Side-chain swaps in an antibody Fv against an Aureimonas DUF3833 protein

The starting design was an antibody Fv modelled against a DUF3833 domain-containing protein from Aureimonas, possibly a single domain of it.

Starting design: VH: EVQLVESGAEVKKPGSSVKVSCKASGDTFSRYFISWVRQAPGQGLEWMGGIAVSDGTTNYAQKFQGRVTITADESTSTAYMELSSLRSEDTAVYYCARSDKRGKPVSIDLLKFDVWGQGTTVTVSS VL: QSALTQPASVSGSLGQSVTISCTGSSSNGVYLVLVSWYQQHPGKAPNLMIYDDERPSGVSNRFSGSKSGNTASLTISGLQAEDEADYYCSSLDSNNLWVFGGGTKLTVL

Target: MKRRALCGAALAVSLGLLALPARAADDFSLRSFFAGHSVSGGEIRTLGLFRERFTARFEGQAKGDALDLDERFRFEDGPRLQRWHLVERGGRVTGTVETEDGEGKLQGPFPVSGTSGPDGAVLAYRGIAPGGGRWRFDFRHTITPRTDGTAGNRVRISRFGLPLAGARVTFAKSEAALAPHLADP

Computed backbone of the complex, before any changes:
Amino acid sequence: MKRRALCGAALAVSLGLLALPARAADDFSLRSFFAGHSVSGGEIRTLGLFRERFTARFEGQAKGDALDLDERFRFEDGPRLQRWHLVERGGRVTGTVETEDGEGKLQGPFPVSGTSGPDGAVLAYRGIAPGGGRWRFDFRHTITPRTDGTAGNRVRISRFGLPLAGARVTFAKSEAALAPHLADP
Amino acid sequence: EVQLVESGAEVKKPGSSVKVSCKASGDTFSRYFISWVRQAPGQGLEWMGGIAVSDGTTNYAQKFQGRVTITADESTSTAYMELSSLRSEDTAVYYCARSDKRGKPVSIDLLKFDVWGQGTTVTVSS
Amino acid sequence: QSALTQPASVSGSLGQSVTISCTGSSSNGVYLVLVSWYQQHPGKAPNLMIYDDERPSGVSNRFSGSKSGNTASLTISGLQAEDEADYYCSSLDSNNLWVFGGGTKLTVL
Repeated sequence: MKRRALCGAALAVSLGLLALPARAADDFSLRSFFAGHSVSGGEIRTLGLFRERFTARFEGQAKGDALDLDERFRFEDGPRLQRWHLVERGGRVTGTVETEDGEGKLQGPFPVSGTSGPDGAVLAYRGIAPGGGRWRFDFRHTITPRTDGTAGNRVRISRFGLPLAGARVTFAKSEAALAPHLADP
Repeated sequence: EVQLVESGAEVKKPGSSVKVSCKASGDTFSRYFISWVRQAPGQGLEWMGGIAVSDGTTNYAQKFQGRVTITADESTSTAYMELSSLRSEDTAVYYCARSDKRGKPVSIDLLKFDVWGQGTTVTVSS
Repeated sequence: QSALTQPASVSGSLGQSVTISCTGSSSNGVYLVLVSWYQQHPGKAPNLMIYDDERPSGVSNRFSGSKSGNTASLTISGLQAEDEADYYCSSLDSNNLWVFGGGTKLTVL
């Protein structure tokens, strides 16, 4: 009698728990990460030669499938703005980016395409570099969430398929969360 | 307007070394990538290497790896190129040239050598 | 041997146009990502004329640069006597090291 009653009760409870926590776990999304305030720190290396550390502050507004995101860089030569409008839908990302040039003028909008999923996002566009001139590059961002709640971003900057520059960036939801990553973004 | 002024002509014996200087005018030297380019008599231009002044990162052409040393002194706005184990084929005019990283964070202005020194003639003879 | 191939010489008559080519070699790891062009008169340092498709301030609008595939071209229109010089292209190899073409002597007839 006792052995038969335990089998019946255990099966019903186990099915309810298995369906809820594993299936409902938060997946990474650009909207969920960048909604509100966030920060970054990174290093860019140009032609394997110049290295520059930089930071950025982000202000994002998520509405439905859309994210409007202002990225305000701090470089040694001064601040620069990138303004993103992104739509995440069905694992695809579409949208635009506007980029402040070396004369302080926003250029673009440049079309953005990519993918997003629980393991991160990939964004690609052809445009100018922040603080740059008229010369266009192909930018590829590979964004990977980390277990500590930060995210890494590997940026490949190329022209005609040849890598000319790259960046390693950490995104964080606060300066406190960012601080351990500043020495090795 | 930025100028690059190089040190004077040199006559060297085989097996010795030479150190050529390149002084930049103005106060933007830290932004520069300083390249060294040589030209043997009747020959074309040959890139030897260069230095990103801000952090001292160097790149050298493989032909000169191990014989060339490029340095920069921000306090004097001066770059240096030292070539060791001199041979007669090292007889050439040695130019310094500047690339100015103006736009950040990515600047492809590193491909344009828009200011050149006057050249330093190095003669290697026995 | 340079990884950027230029003709050894070109010639043109006063007032005409001439084109100098620069071809990269993928087998030598040189791609024409960015190309710069330099003019050198005898006994003088090189002078930047063109980088990519842009002309530096102070360079005559008779000079223009273009690119098709792995070949870049410098075009000089309205040839003048002072255009007689050596011309060098430059770009990067696959290791981001600078390379120069072998140079082209322009003779103005």

With each chain numbered sequentially, heavy-chain Phe33 and Ala52 rested against target Leu49 and Phe50, while CDR-H3 reached across target Ile44, Phe75 and Trp135. Light-chain Val33 lay against target Arg159, Leu162 and Leu164, and light-chain Asp52 formed a salt bridge with that arginine.

All structures and effects on binding were computed, and none was tested by experiment. Each variant was compared with the parent sequence, the best design up to that point.

1. Heavy-chain p.Thr57Trp was inferior by the score. Threonine in CDR-H2 had touched target Leu49; tryptophan kept that contact and added Gly48, but heavy-chain Lys104 lost its packing against target Asp77. The bulky ring may have fitted this edge poorly, and the swap was dropped.

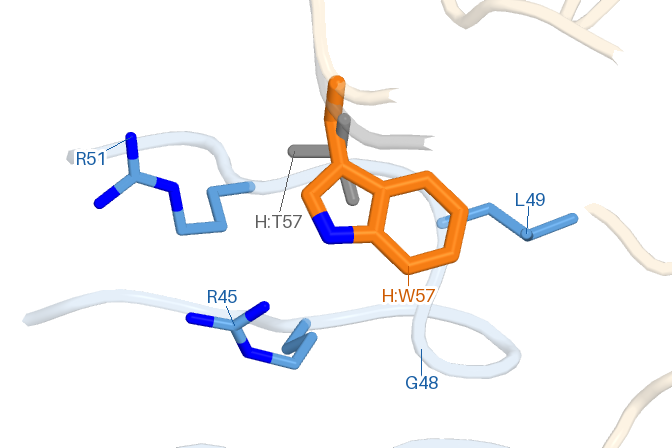
Heavy-chain p.Thr57Trp, with the old side chain gray, the new one orange, and target Arg45, Gly48, Leu49 and Arg51 blue. Each close-up shows one of several predicted models, with close polar atoms joined by dashes; only those that persist from model to model count as bonds in the text.

2. Heavy-chain p.Lys104Asn left predicted binding essentially unchanged. The CDR-H3 lysine had made a salt bridge with target Asp77 and a backbone hydrogen bond with Gly131, whereas asparagine only grazed them. Those bonds apparently contributed little net benefit, and the parent sequence stood.

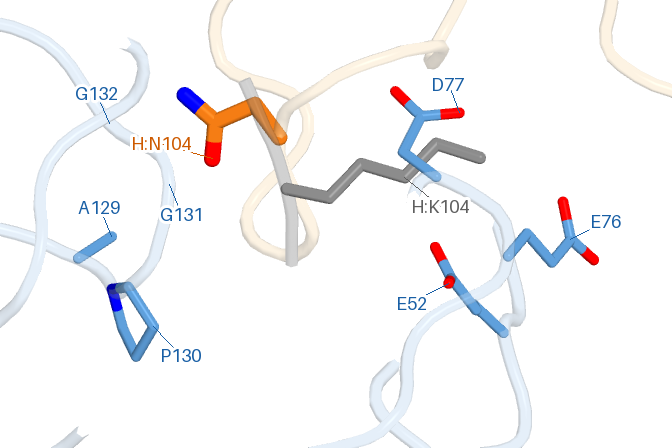
Heavy-chain p.Lys104Asn near target Glu52, Asp77 and Gly131.

3. Light-chain p.Glu54Thr and p.Asn96Gly together reduced predicted binding. In CDR-L2, threonine replaced the salt bridge to target Arg134 with a hydrogen bond; in CDR-L3, glycine gave up the contact with target Leu47. Either loss could have mattered, and neither swap was kept.

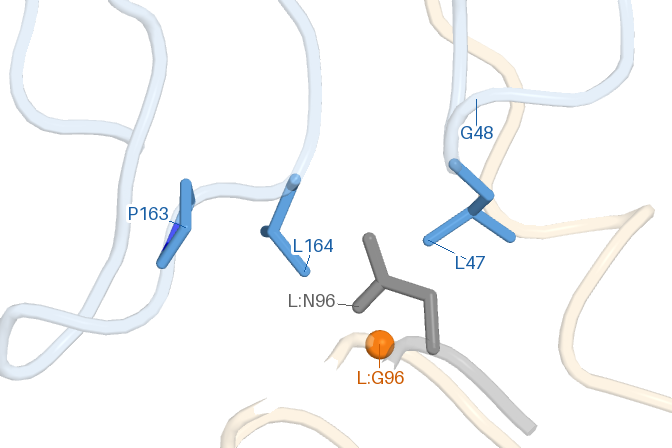
Light-chain p.Asn96Gly beside target Leu47, Gly48, Pro163 and Leu164.

4. Heavy-chain p.Asn59Val was about level with the parent sequence by the score and was set aside. Both side chains leaned on target Leu49 from CDR-H2, so making this contact more hydrophobic seemed to offer little.

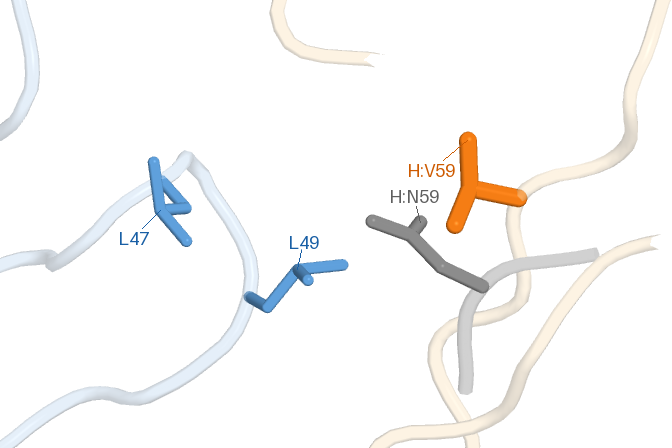
Heavy-chain p.Asn59Val with target Leu47 and Leu49.

5. Light-chain p.Asn96His improved predicted binding. Asparagine had contacted target Leu47; histidine preserved this, reached Leu162 and hydrogen-bonded to the backbone of Pro163. Its ring probably suited the site by offering both a flat packing surface and a polar nitrogen. This variant became the parent sequence.

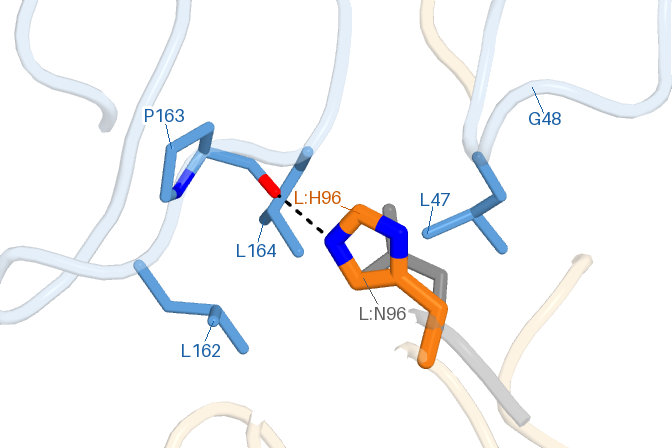
Light-chain p.Asn96His among target Leu47, Leu162 and Pro163.

6. The pair of light-chain p.Leu32Ile and p.Asp93Tyr proved inferior by the score and was discarded. The old residues, in CDR-L1 and CDR-L3, had brushed target Phe160 and Leu162 respectively; the new ones made no lasting contact. Light-chain Val33 also lost its backbone hydrogen bond to target Arg159 and its packing against Leu164, suggesting an indirect cost through loop shape.

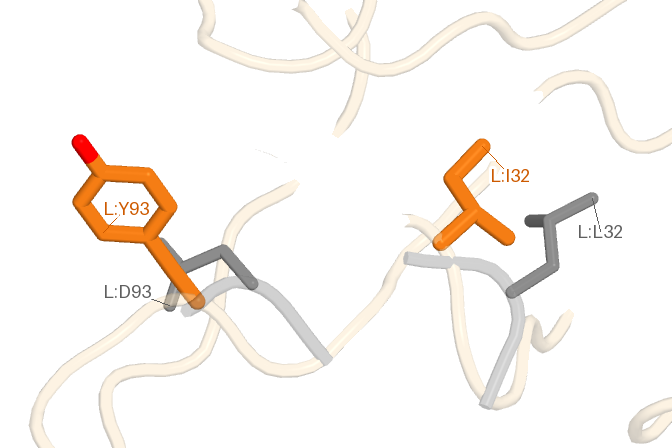
Light-chain p.Leu32Ile and p.Asp93Tyr, with no target residue near enough to draw.

7. With heavy-chain p.Ile108Leu and light-chain p.Asp53Leu, predicted binding was about the same. The CDR-H3 leucine retained contact with target Trp135 and Phe137 and added Arg159, while the CDR-L2 leucine forfeited a salt bridge with target Arg134. The effects may have been small or may have cancelled. Neither swap was retained.

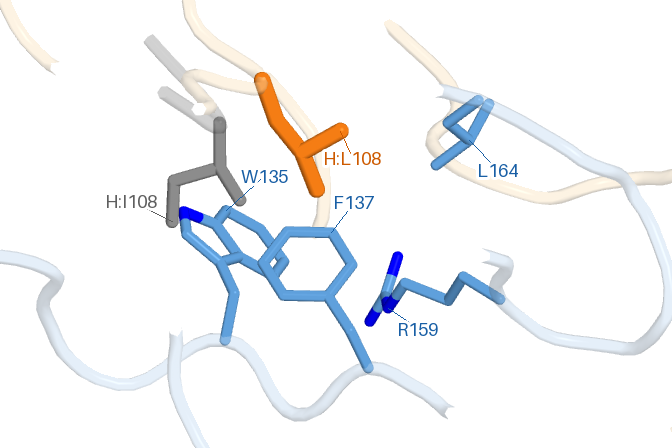
Heavy-chain p.Ile108Leu near target Trp135, Phe137 and Arg159.

8. Heavy-chain p.Ser54Lys with p.Leu111Pro was superior by the score. Both old residues had only skimmed the target. Lysine in CDR-H2 now formed a salt bridge with target Glu76, and proline in CDR-H3 settled against target Leu47 and Phe50. Heavy-chain Asp55 gained a hydrogen bond to the target Arg51 backbone, although heavy-chain Lys101 lost its salt bridge with target Glu52. Charge pairing, nonpolar packing or a stiffer loop could have been responsible; both swaps entered the parent sequence without being separated.

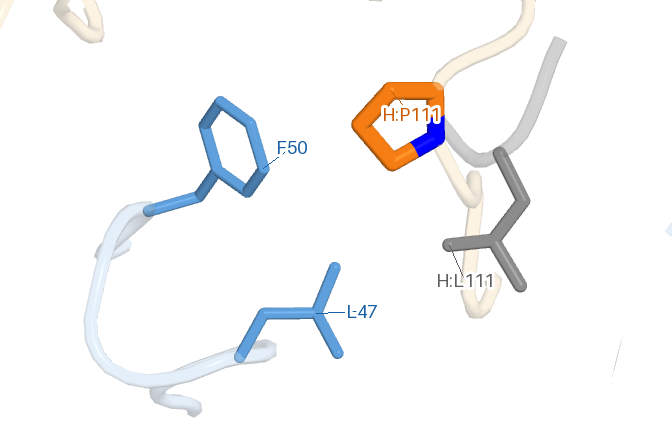
Heavy-chain p.Leu111Pro beside target Leu47 and Phe50.

9. Heavy-chain p.Pro105Ala plus light-chain p.Asp53Asn made no clear difference to predicted binding. Alanine exchanged proline's packing against target Phe75 and Asp77 for backbone hydrogen bonds to Thr46 and Glu52. Asparagine lost the salt bridge to target Arg134, again suggesting that it was dispensable. The parent sequence stayed.

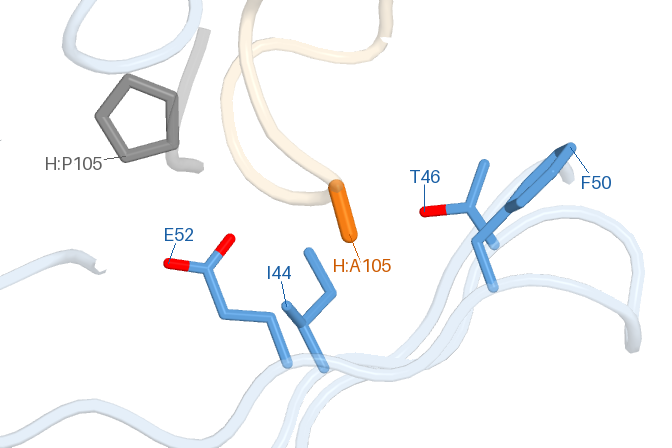
Heavy-chain p.Pro105Ala near target Thr46 and Glu52, with the old binder laid onto the new pose.

10. Light-chain p.Val33Met reduced predicted binding and was not kept. Methionine still touched target Arg159 and Leu164 and added Phe160, but lacked valine's contact with Leu162 and backbone hydrogen bond to Arg159. Light-chain Tyr51 also came away from target Trp135. A compact, branched side chain probably seated CDR-L1 better than a long, flexible one.

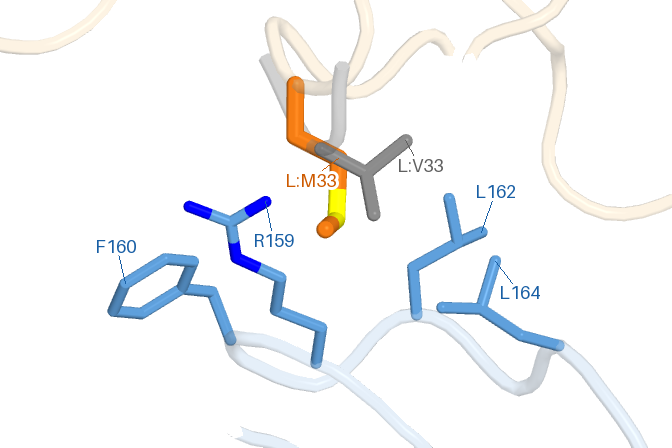
Light-chain p.Val33Met with target Arg159, Phe160, Leu162 and Leu164.

11. After heavy-chain p.Ser107Asn, predicted binding was effectively unchanged. Serine in CDR-H3 had shared a backbone hydrogen bond with target Pro130; asparagine also bonded to that backbone and touched Phe75. One polar residue seemingly served as well as the other, and serine remained.

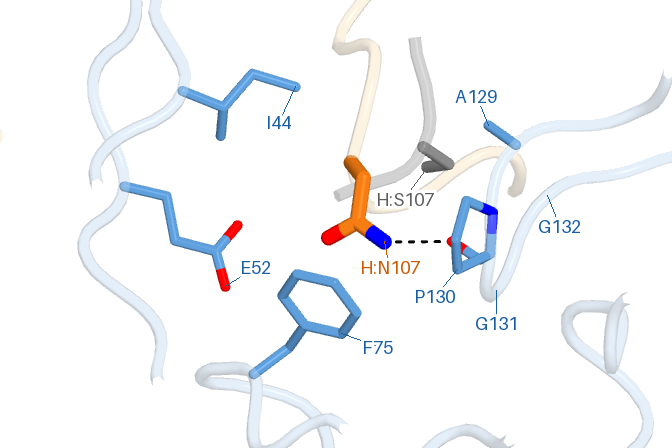
Heavy-chain p.Ser107Asn near target Phe75, Ala129 and Pro130.

12. Heavy-chain p.Thr57Leu and p.Pro105Ile roughly tied with the parent sequence by the score. Leucine added target Arg51 to the existing Leu49 contact, while isoleucine left target Phe75 and Asp77 and scarcely reached Glu52. Gains may have offset losses, and neither swap went forward.

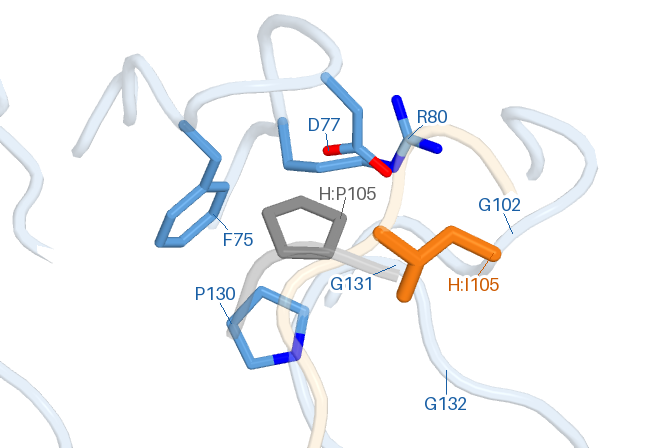
Heavy-chain p.Pro105Ile with target Phe75, Asp77 and Pro130.

13. Light-chain p.His96Glu greatly reduced predicted binding. Glutamate kept contact with target Leu47 but lost Leu162 and the hydrogen bond to Pro163, and heavy-chain Pro111 no longer lay against target Leu47 and Phe50. A carboxylate is costly to bury among leucines and cannot donate a hydrogen bond to a backbone carbonyl, which plausibly explained the drop. Histidine stayed.

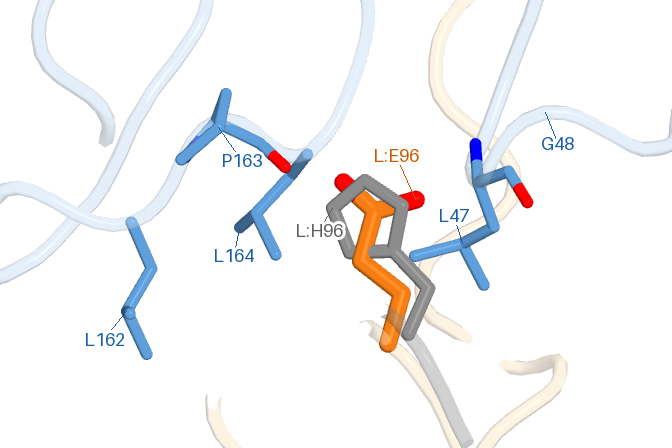
Light-chain p.His96Glu among target Leu47, Leu162 and Pro163.

14. Heavy-chain p.Gly103Pro was neutral by the score and was not adopted. Glycine in CDR-H3 had had marginal contact with target Asp77, whereas proline met Phe50. Heavy-chain Pro105 shifted from target Phe75 and Asp77 toward Thr46 and Phe50, so the loop appeared to trade contacts without net gain.

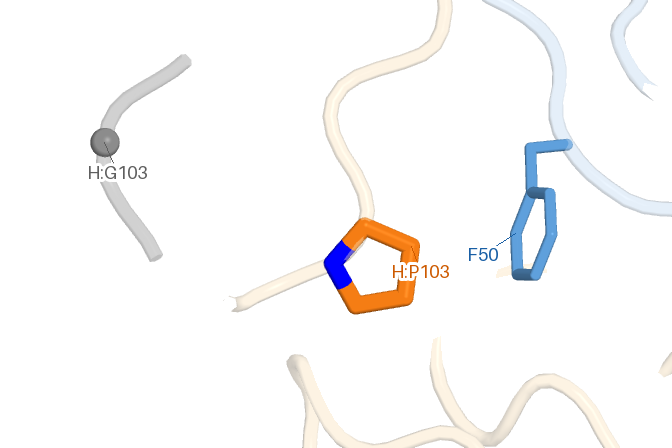
Heavy-chain p.Gly103Pro beside target Phe50, with the old binder laid onto the new pose.

15. Heavy-chain p.Ser107Ile improved predicted binding and was carried forward. Serine's backbone hydrogen bond with target Pro130 gave way to packing against Ile44 and Ala129. Heavy-chain Lys101 regained its salt bridge with target Glu52, and light-chain Asp52 its hydrogen bond to target Trp135. Since asparagine had made no difference here, the benefit probably came from matching a nonpolar patch with a nonpolar side chain.

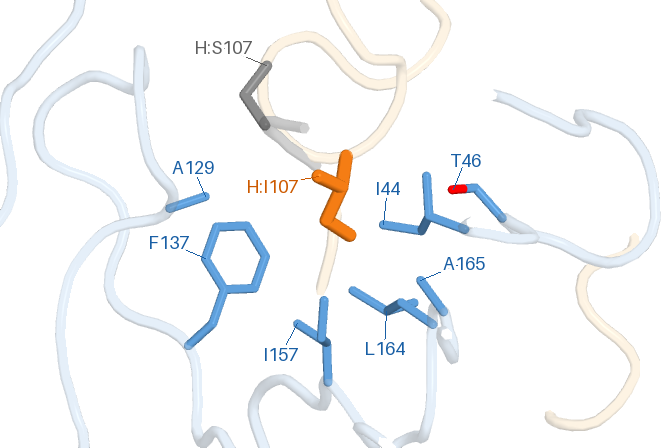
Heavy-chain p.Ser107Ile near target Ile44, Ala129, Phe137 and Ile157.

The best design overall carried light-chain p.Asn96His with heavy-chain p.Ser54Lys, p.Ser107Ile and p.Leu111Pro. It was far superior to the start by the score, and its interface was predicted with confidence.

Final design: VH: EVQLVESGAEVKKPGSSVKVSCKASGDTFSRYFISWVRQAPGQGLEWMGGIAVKDGTTNYAQKFQGRVTITADESTSTAYMELSSLRSEDTAVYYCARSDKRGKPVIIDLPKFDVWGQGTTVTVSS VL: QSALTQPASVSGSLGQSVTISCTGSSSNGVYLVLVSWYQQHPGKAPNLMIYDDERPSGVSNRFSGSKSGNTASLTISGLQAEDEADYYCSSLDSNHLWVFGGGTKLTVL

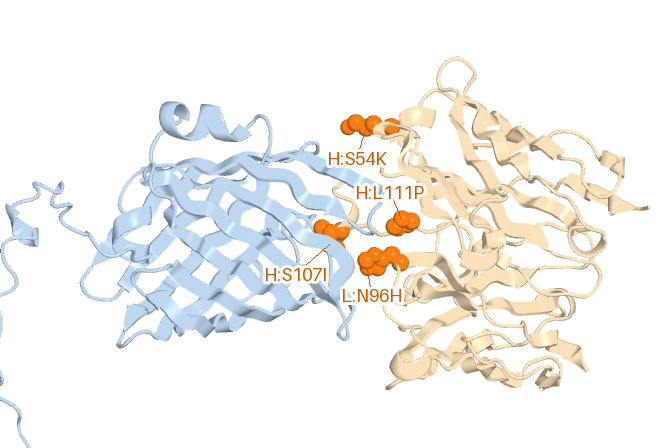
The final complex, with the target pale blue, the binder pale orange and side chains that differ from the start as orange spheres.

The predictions favored a binder that covered the target's hydrophobic strands and loops. Heavy-chain Phe33 and light-chain Trp98 supplied aromatic surface around target Leu47, Leu49 and Phe50, while light-chain Asp52 engaged target Trp135 and Arg159, though none of these binder positions was varied. Single swaps supported a ring able to pack and hydrogen-bond at light-chain 96, a branched nonpolar side chain at heavy-chain 107, and compact valine at light-chain 33. Lysine at heavy-chain 54 and proline at heavy-chain 111 were favored as a pair.

The predictions argued most strongly against glutamate at light-chain 96, and also against methionine at light-chain 33, tryptophan at heavy-chain 57, and the paired swaps tried at light-chain 32 and 93 or 54 and 96. Salt bridges to target Asp77, or from light-chain 53 to target Arg134, seemed to matter less than a close fit around target Ile44, Leu47 and Leu162.